# A nanobody on a RidA-family surface: a study in molecular recognition

The target is a RidA family protein from Hyphomicrobiales.

Target sequence: MNIQRINTRNLPHRGDSVTWNGCVHLSGIMPSDETVSIAEQTADVLREIEAQLANAGTSKAALISATVWLADLDRDFEGFNAVWRGWVDRDNLPARACVQAKLHGKGLLEIAAIAATPPV

Starting nanobody (VHH): QVQLQESGGGLVQPGGSLRLSCAASGSPVSAYSMGWYRQPPGKQREWVATIFASGTIIYADSVKGRFAISRDNAKNTVYLQMNDLKPEDTAVYYCNAYLNFQSSWGQGTQVTVSS

The two are predicted to dock like this:
């Protein structure tokens, strides 16, 4: 069994990503600044998602799945979705769920993503 | 380890244009998500635009259609073309390079839109 793990921040309880069986699983990514608008928090999360996919040898063109949790779905869905639509690879749309959940801290969103590894 | 230096700010009349430059050294800008932020007088710094390493571009609603971010990899420089400037665009503008949970910031360049 060949499991590849990336943990660049050396956190004791989770890694950045885990790759197994042709899939890259990202840890949930939260915004670094919880005080800014939903649009800015979304842009922040998306730039880290791109970085973590690249670190794992893949890209958003290979996204399979994205789970989006919003702290306040009714308030923030449109603002989140506008930024997401500008970022997502329109030719390679992932499966997506966008739902409300109580999040840790005061951040407005968290995203977990799964991508395929590219062929060797 | 990337170092960033903004330039191109100044005083401009409403409706005018400016182009800001963000020259990078130490690492290629193509490896980063590059962004522009601004801090209006007495206000919190706010996001303006991002050009992702992939080349995808997103803008804050307040500048969409008036500002254009671009990247010149050969010059290792990111630009912000600002058109139809308004007094509310007055701010210190900062360049940001982001990779792997870390930001690098420039020192900022002042843009003042006034009659």
């Amino acid at each position: 069994m060949n499991i590849q793990r990336i943990n660049t921040r050396n956190l004791p309880h989770r890694g950045d990503s885990v790759t197994w069986n042709g899939c890259v699983h990202l840890s949930g990514i939260m915004p670094s600044d919880e005080t800014v608008s939903i649009a800015e928090q979304t842009a922040d999360v998306l730039r880290e998602i791109e970085a973590q996919l690249a670190n794992a040898g893949t890209s958003k063109a290979a996204l399979i799945s994205a789970t989006v949790w919003l702290a306040d779905l009714d308030r923030d869905f449109e603002g989140f979705n506008a930024v997401w639509r500008g970022w997502v690879d329109r030719d390679n749309l992932p499966a997506r769920a966008c739902v409300q959940a109580k999040l840790h801290g005061k951040g407005l969103l968290e995203i977990a993503a799964i991508a395929a590894t590219p062929p060797v | 380890q990337v170092q960033l230096q903004e330039s191109g700010g100044g005083l401009v009349q409403p409706g005018g244009s400016l182009r800001l430059s963000c020259a990078a050294s130490g690492s290629p800008v193509s490896a980063y998500s590059m962004g522009w932020y601004r801090q209006p007088p007495g206000k919190q710094r706010e996001w303006v635009a991002t050009i992702f390493a992939s080349g995808t571009i997103i803008y804050a609603d307040s500048v969409k259609g008036r500002f254009a971010i671009s990247r010149d990899n050969a010059k290792n420089t990111v630009y912000l073309q600002m058109n139809d400037l308004k007094p509310e665009d007055t701010a210190v503008y900062y360049c940001n390079a982001y990779l792997n949970f870390q930001s690098s910031w420039g020192q900022g360049t002042q843009v003042t839109v006034s009659s």

The structures and binding effects described here are all computed, best read as reasonable guesses from a structure prediction model and not as laboratory measurements.

## CDR3 at position 101

The first candidate carries F to H at position 101, counting sequentially along the chain, in the binding loop CDR3. With this mutation, the hold of the binder on the target is predicted to tighten. In the starting design, F101 packs against the target's R9, E48 and Q52, while its backbone hydrogen-bonds to E48. H101 keeps that backbone bond and the packing on R9 and E48, and its side chain adds hydrogen bonds to T8 and E48. A likely reason is that histidine offers polar groups to a polar patch, which phenylalanine cannot do. H101 enters the working design.

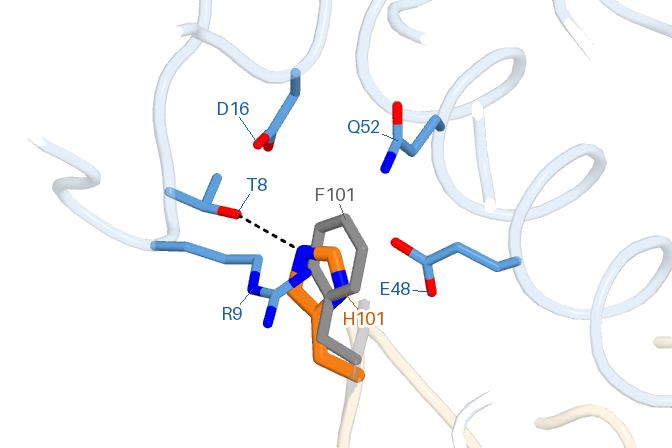
F to H at position 101, with the old side chain in gray, the new one in orange and target residues including T8, R9, E48 and Q52 in blue. Throughout, dashed lines are the polar contacts of just the one model drawn; a bond that most other predictions lack is treated as absent in the text.

## CDR2 at positions 52 and 58

The next candidate changes F to L at position 52, in the loop CDR2. The flag here is a large predicted loss of affinity. F52 packs against L46, R47, E50 and W87, a mostly helical patch of the target that mixes greasy and charged groups. With L52, the model no longer settles on a dependable placement for the binder. Leucine is smaller and has no aromatic ring, so it probably fills this patch less well. F52 stays.

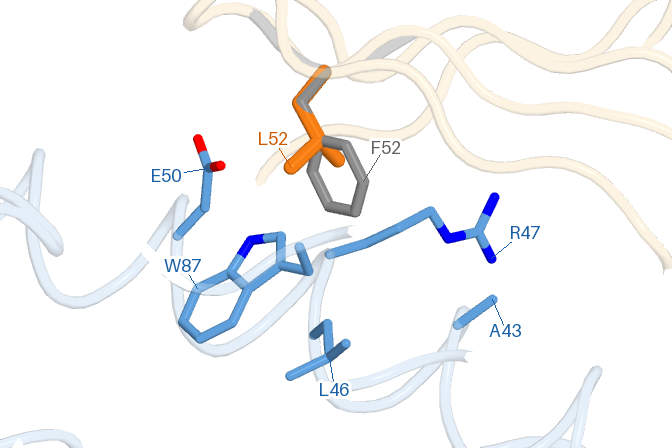
F to L at position 52, laid onto the earlier design's pose, near target residues L46, R47, E50 and W87.

Further along the same stretch, a candidate takes I to P at position 58. Carrying it, the binder is probably much weaker than the working design. I58 packs against the target's A43, G86 and W87, a largely nonpolar contact. With P58, the predicted complex loses its confident arrangement. Proline's rigid ring restricts the backbone and has a different shape from isoleucine's flexible branched chain, and either difference could disturb the fit. The working design keeps I58.

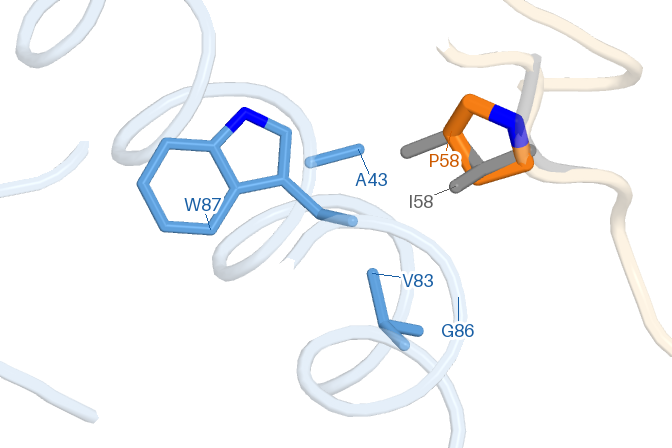
I to P at position 58, laid onto the earlier design's pose, near target residues A43, G86 and W87.

## CDR3 from position 98 to 101

Attention returns to CDR3 with Y to M at position 98. With this mutation, the hold of the binder on the target is predicted to loosen severely. Y98 does two jobs in the working design: it packs on the target's R47 and E48, and it hydrogen-bonds to E48. For M98, no trustworthy placement emerges. Methionine is flexible and greasy, but it has neither the aromatic ring nor the hydroxyl of tyrosine, which probably matters beside two charged residues. Y98 remains.

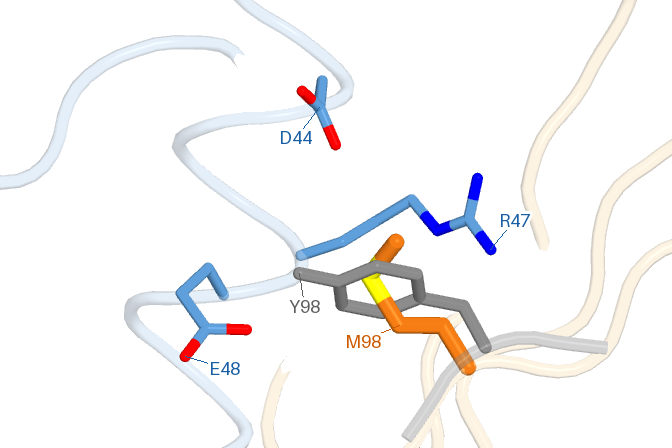
Y to M at position 98, near target residues D44, R47 and E48.

The same position is then changed from Y to R. The flag is again a large predicted loss of affinity. Y98 would give up its packing on R47 and E48 and its hydrogen bond to E48, and the model finds no secure pose for R98. Arginine's positive charge could in principle attract E48, but the target's own R47 sits alongside and would repel it. That conflict, together with the missing aromatic ring, is a plausible cause. The mutation is not kept.

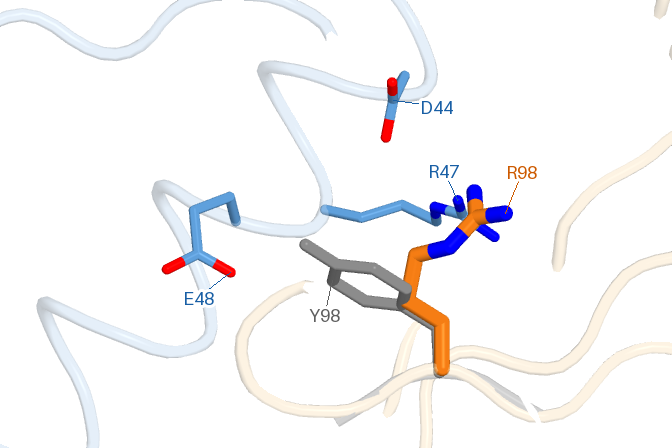
Y to R at position 98, laid onto the earlier design's pose, near target residues D44, R47 and E48.

One residue along, a candidate carries L to F at position 99. The binder is probably stronger than the working design. L99 makes no lasting contact with the target, whereas F99 packs against A51 and N55, on a target helix. Nearby, the binder's N100 also gains a hydrogen bond to Q52. The larger aromatic side chain probably covers surface that leucine leaves open. F99 joins H101 in the working design.

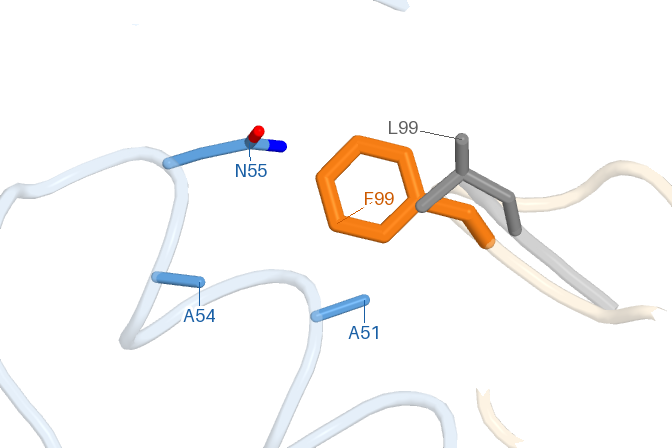
L to F at position 99, near target residues A51, A54 and N55.

Position 99 is tested again, now F to S. With this mutation, the hold on the target is predicted to loosen greatly. F99's packing on A51 and N55 disappears, and S99 forms no lasting contact in its place. Serine is small and polar, so it probably cannot cover the surface that the phenyl ring covers. F99 is retained.

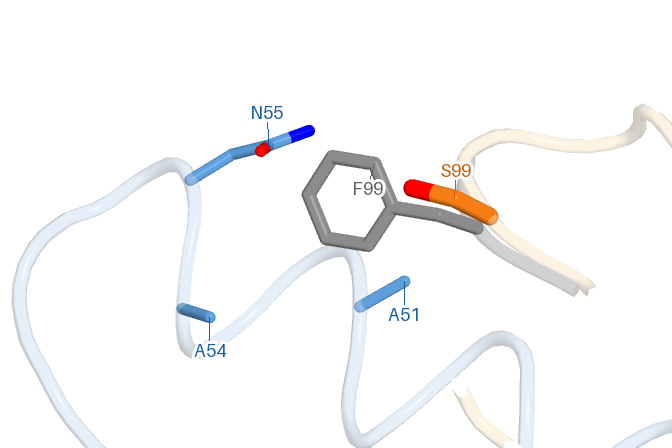
F to S at position 99, near target residues A51, A54 and N55.

Next comes H to L at position 101. The flag is a large predicted loss of affinity. In the working design, H101 packs on the target's R9 and E48, its side chain hydrogen-bonds to E48 and Q52, and its backbone also bonds to E48. L101 keeps the packing and the backbone bond but loses both side-chain hydrogen bonds. Leucine has no polar group with which to replace them, which probably explains at least part of the drop. H101 stays.

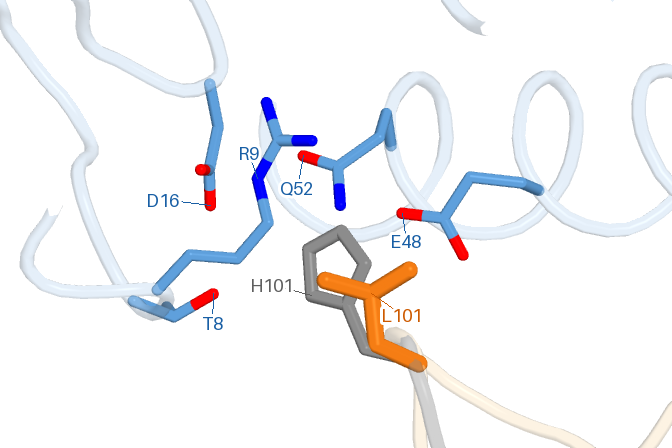
H to L at position 101, near target residues T8, R9, E48 and Q52.

Another candidate makes F to M at position 99. Carrying it, the binder is probably weaker than the working design. The packing of F99 on A51 and N55 is lost, M99 makes no steady contact, and N100 loses its hydrogen bond to Q52. There are gains elsewhere on the binder: Y37 packs on the target's E40, Q44 hydrogen-bonds to the backbone of T35, and R45 forms a salt bridge with D33. In the prediction these do not make up the difference. Methionine is greasy but not aromatic, so the flat ring itself may matter here. F99 is kept.

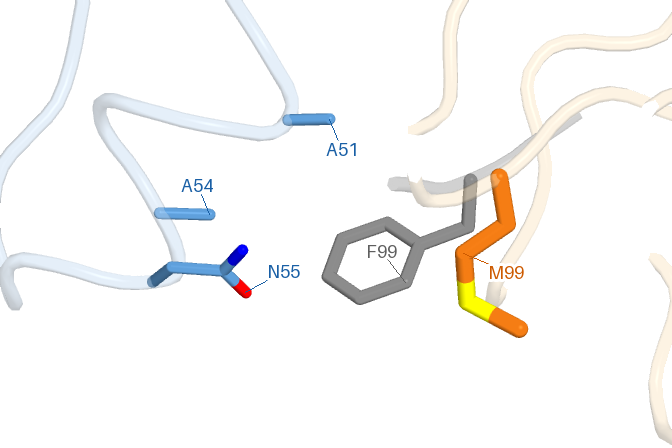
F to M at position 99, near target residues A51, A54 and N55.

## CDR3 beside R47

Near the end of CDR3, a candidate changes S to H at position 103. With this mutation, the hold on the target is predicted to loosen severely. S103 makes only slight contact with the target's R47, and so does H103; the larger changes are around it. S33 now packs on R47, and T50 both packs on and hydrogen-bonds to it. Against that, N96 loses its hydrogen bond to R47, F99 its packing on A51, and N100 its hydrogen bond to Q52. Histidine's greater bulk may be shifting the loop. S103 stays.

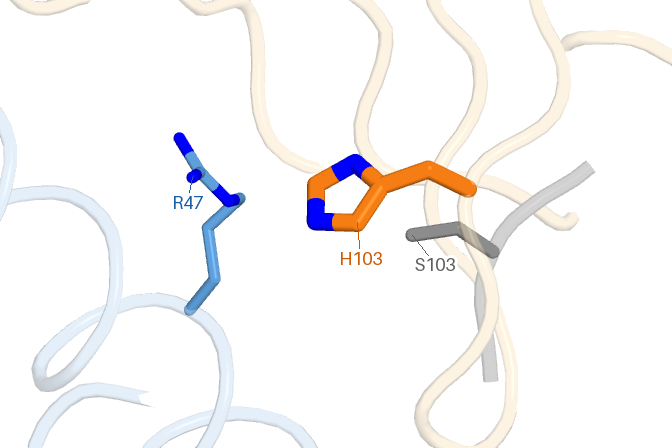
S to H at position 103, near target residue R47.

The same serine is then changed from S to D. The flag is a predicted no-op for affinity. D103 replaces a slight contact with a salt bridge to R47, as its negative charge would suggest, and the binder's S33 also packs on R47. The contacts do not show why these additions bring no clear benefit. With nothing gained overall, the working design keeps S103.

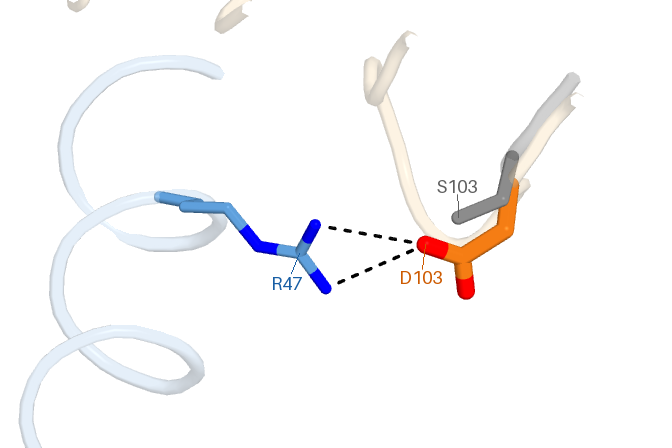
S to D at position 103, near target residue R47.

Position 98 comes up again with Y to V. Carrying it, the binder is probably far weaker than the working design. Y98's packing on R47 and E48 and its hydrogen bond to E48 are at stake, and V98 yields no pose the model can stand behind. Valine is much smaller than tyrosine and has no polar group to offer E48. Y98 remains.

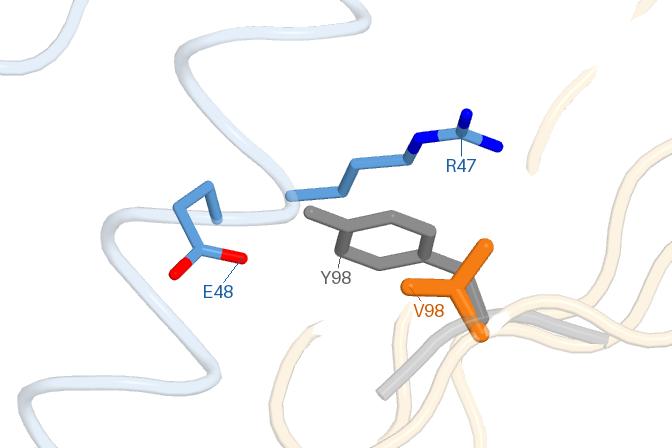
Y to V at position 98, laid onto the earlier design's pose, near target residues R47 and E48.

## CDR2 beside E50

In CDR2, a candidate carries A to D at position 53. With this mutation, the hold of the binder on the target is predicted to tighten. This is a puzzle. A53 has only a glancing contact with the target's E50, and D53 puts a second negative charge close to it, which on charge alone should be unfavorable. The listed contacts do not explain the improvement. D53 nevertheless enters the working design, alongside F99 and H101.

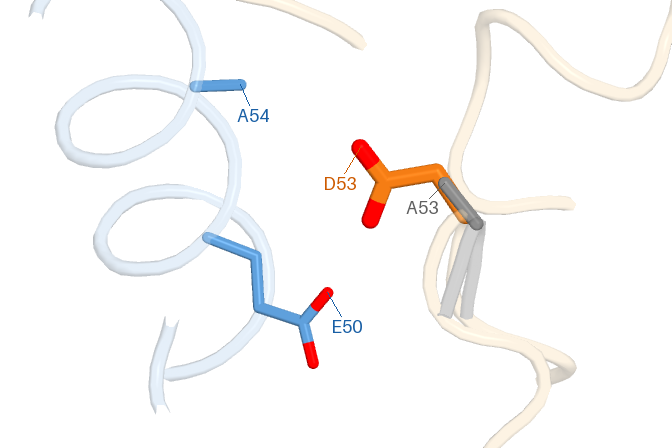
A to D at position 53, near target residues E50 and A54.

The neighboring position is then changed from F to W at position 52. The flag is a large predicted loss of affinity. F52 still packs on L46, R47, E50 and W87, but W52 leaves the model without a firm placement. Tryptophan is aromatic too, so a ring alone is evidently not enough; its larger size may not fit the space that phenylalanine fills. F52 stays.

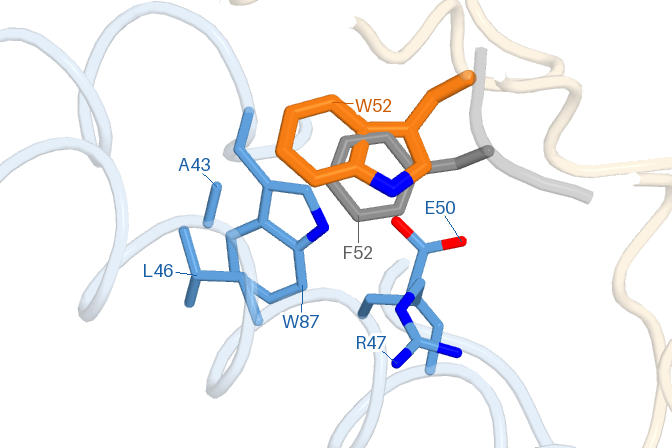
F to W at position 52, near target residues L46, R47, E50 and W87.

## CDR3 at positions 103 and 99

Back in CDR3, a candidate takes S to P at position 103. Carrying it, the binder is probably much weaker than the working design. S103 has little contact with R47 to lose, yet with P103 the complex is no longer predicted with confidence. Proline's rigid ring may hold the loop in an unsuitable shape. S103 is retained.

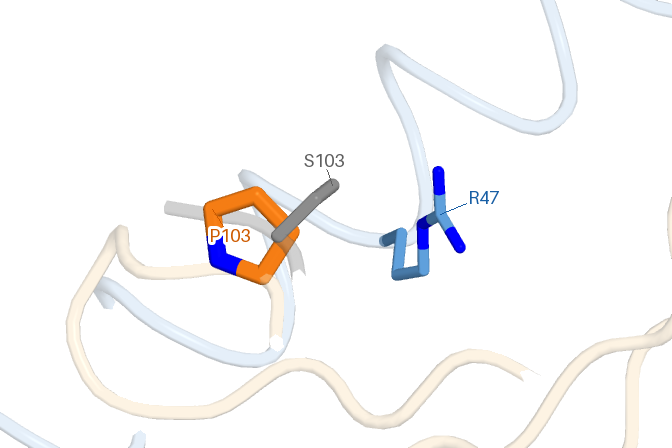
S to P at position 103, near target residue R47.

Position 99 is now changed from F to L, restoring the starting residue in the improved background. With this mutation, the hold on the target is predicted to loosen. F99 packs on A51, A54 and N55; L99 makes no stable contact. N100 also loses its hydrogen bonds to T8 and Q52, while S33 and T50 gain packing on R47. Leucine, smaller and not aromatic, probably cannot cover the same surface. F99 stays.

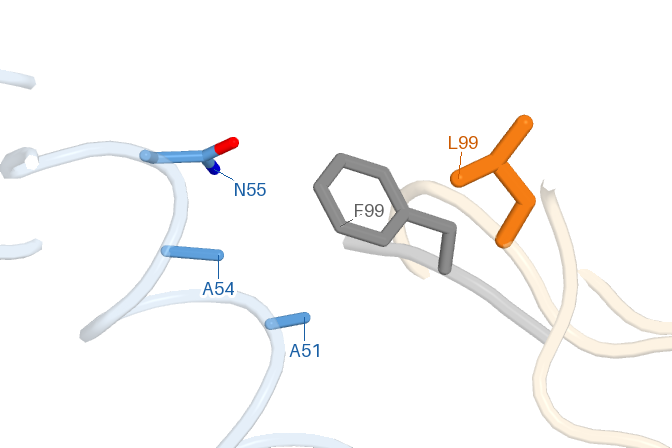
F to L at position 99, near target residues A51, A54 and N55.

## Hydroxyl groups facing E50 and E48

A candidate in CDR2 carries S to A at position 54. The flag is a large predicted loss of affinity. S54 hydrogen-bonds to the target's E50. Alanine is similar in size but has no hydroxyl, so it cannot form that bond, and the model gives A54 no reliable pose. The lost hydrogen bond is the likeliest reason. S54 remains.

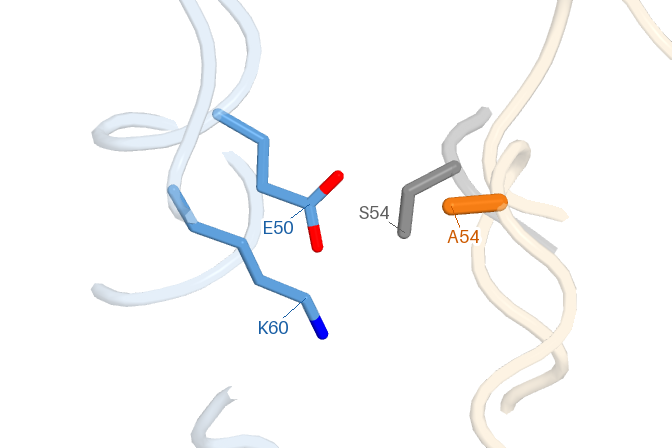
S to A at position 54, near target residues E50 and K60.

The last candidate changes Y to K at position 98. Carrying it, the binder is probably far weaker than the working design. The tyrosine's packing on R47 and E48 and its hydrogen bond to E48 have no dependable replacement, since K98 gives no convincing pose. Lysine could attract E48, but its positive charge also faces R47, and it has no aromatic ring. Y98 stays.

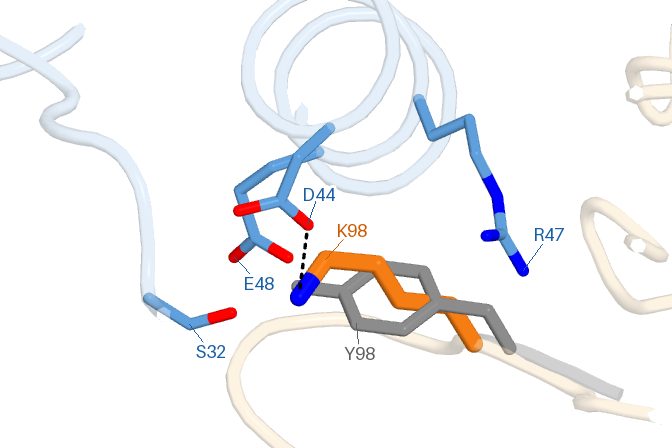
Y to K at position 98, near target residues R47 and E48.

The best design overall therefore carries three mutations, F101H, L99F and A53D, and is predicted to bind far better than the starting nanobody.

Final design: QVQLQESGGGLVQPGGSLRLSCAASGSPVSAYSMGWYRQPPGKQREWVATIFDSGTIIYADSVKGRFAISRDNAKNTVYLQMNDLKPEDTAVYYCNAYFNHQSSWGQGTQVTVSS

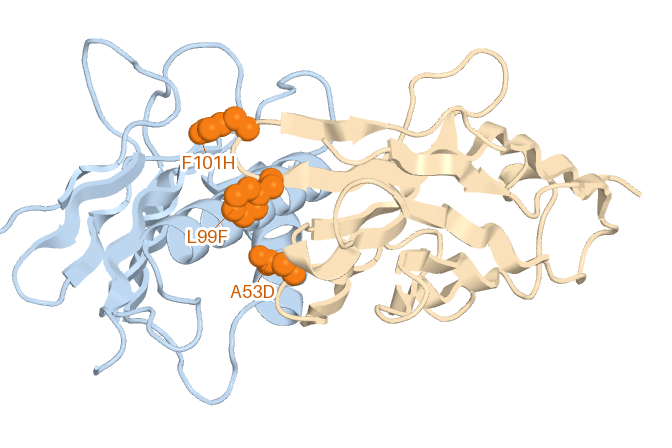
The whole final complex, with the target in pale blue, the binder in pale orange and the side chains that differ from the start as orange spheres.

## What this surface wants from a binder

The predictions favor a binder that sets aromatic and polar side chains against the target's helices. At position 52 they favor phenylalanine, with both the smaller leucine and the larger tryptophan faring badly. At position 98 they favor tyrosine, whose ring and hydroxyl serve R47 and E48 together; greasy and positively charged replacements all do much worse. Position 99 wants phenylalanine over A51, A54 and N55, not serine, methionine or leucine. Position 101 wants a side chain that can hydrogen-bond near E48, and histidine is preferred to phenylalanine and leucine.

Position 54 needs its serine hydroxyl for E50. Position 58 suits isoleucine against A43, G86 and W87, though proline is the only alternative tried. Position 103 tolerates serine or aspartate, but histidine and proline are best avoided. Aspartate at position 53 is favored for reasons the contacts leave open, so it is weak support for placing negative charge near E50 in general. W47, T56 and N96 also contact the target in the final model, but no mutation tests them.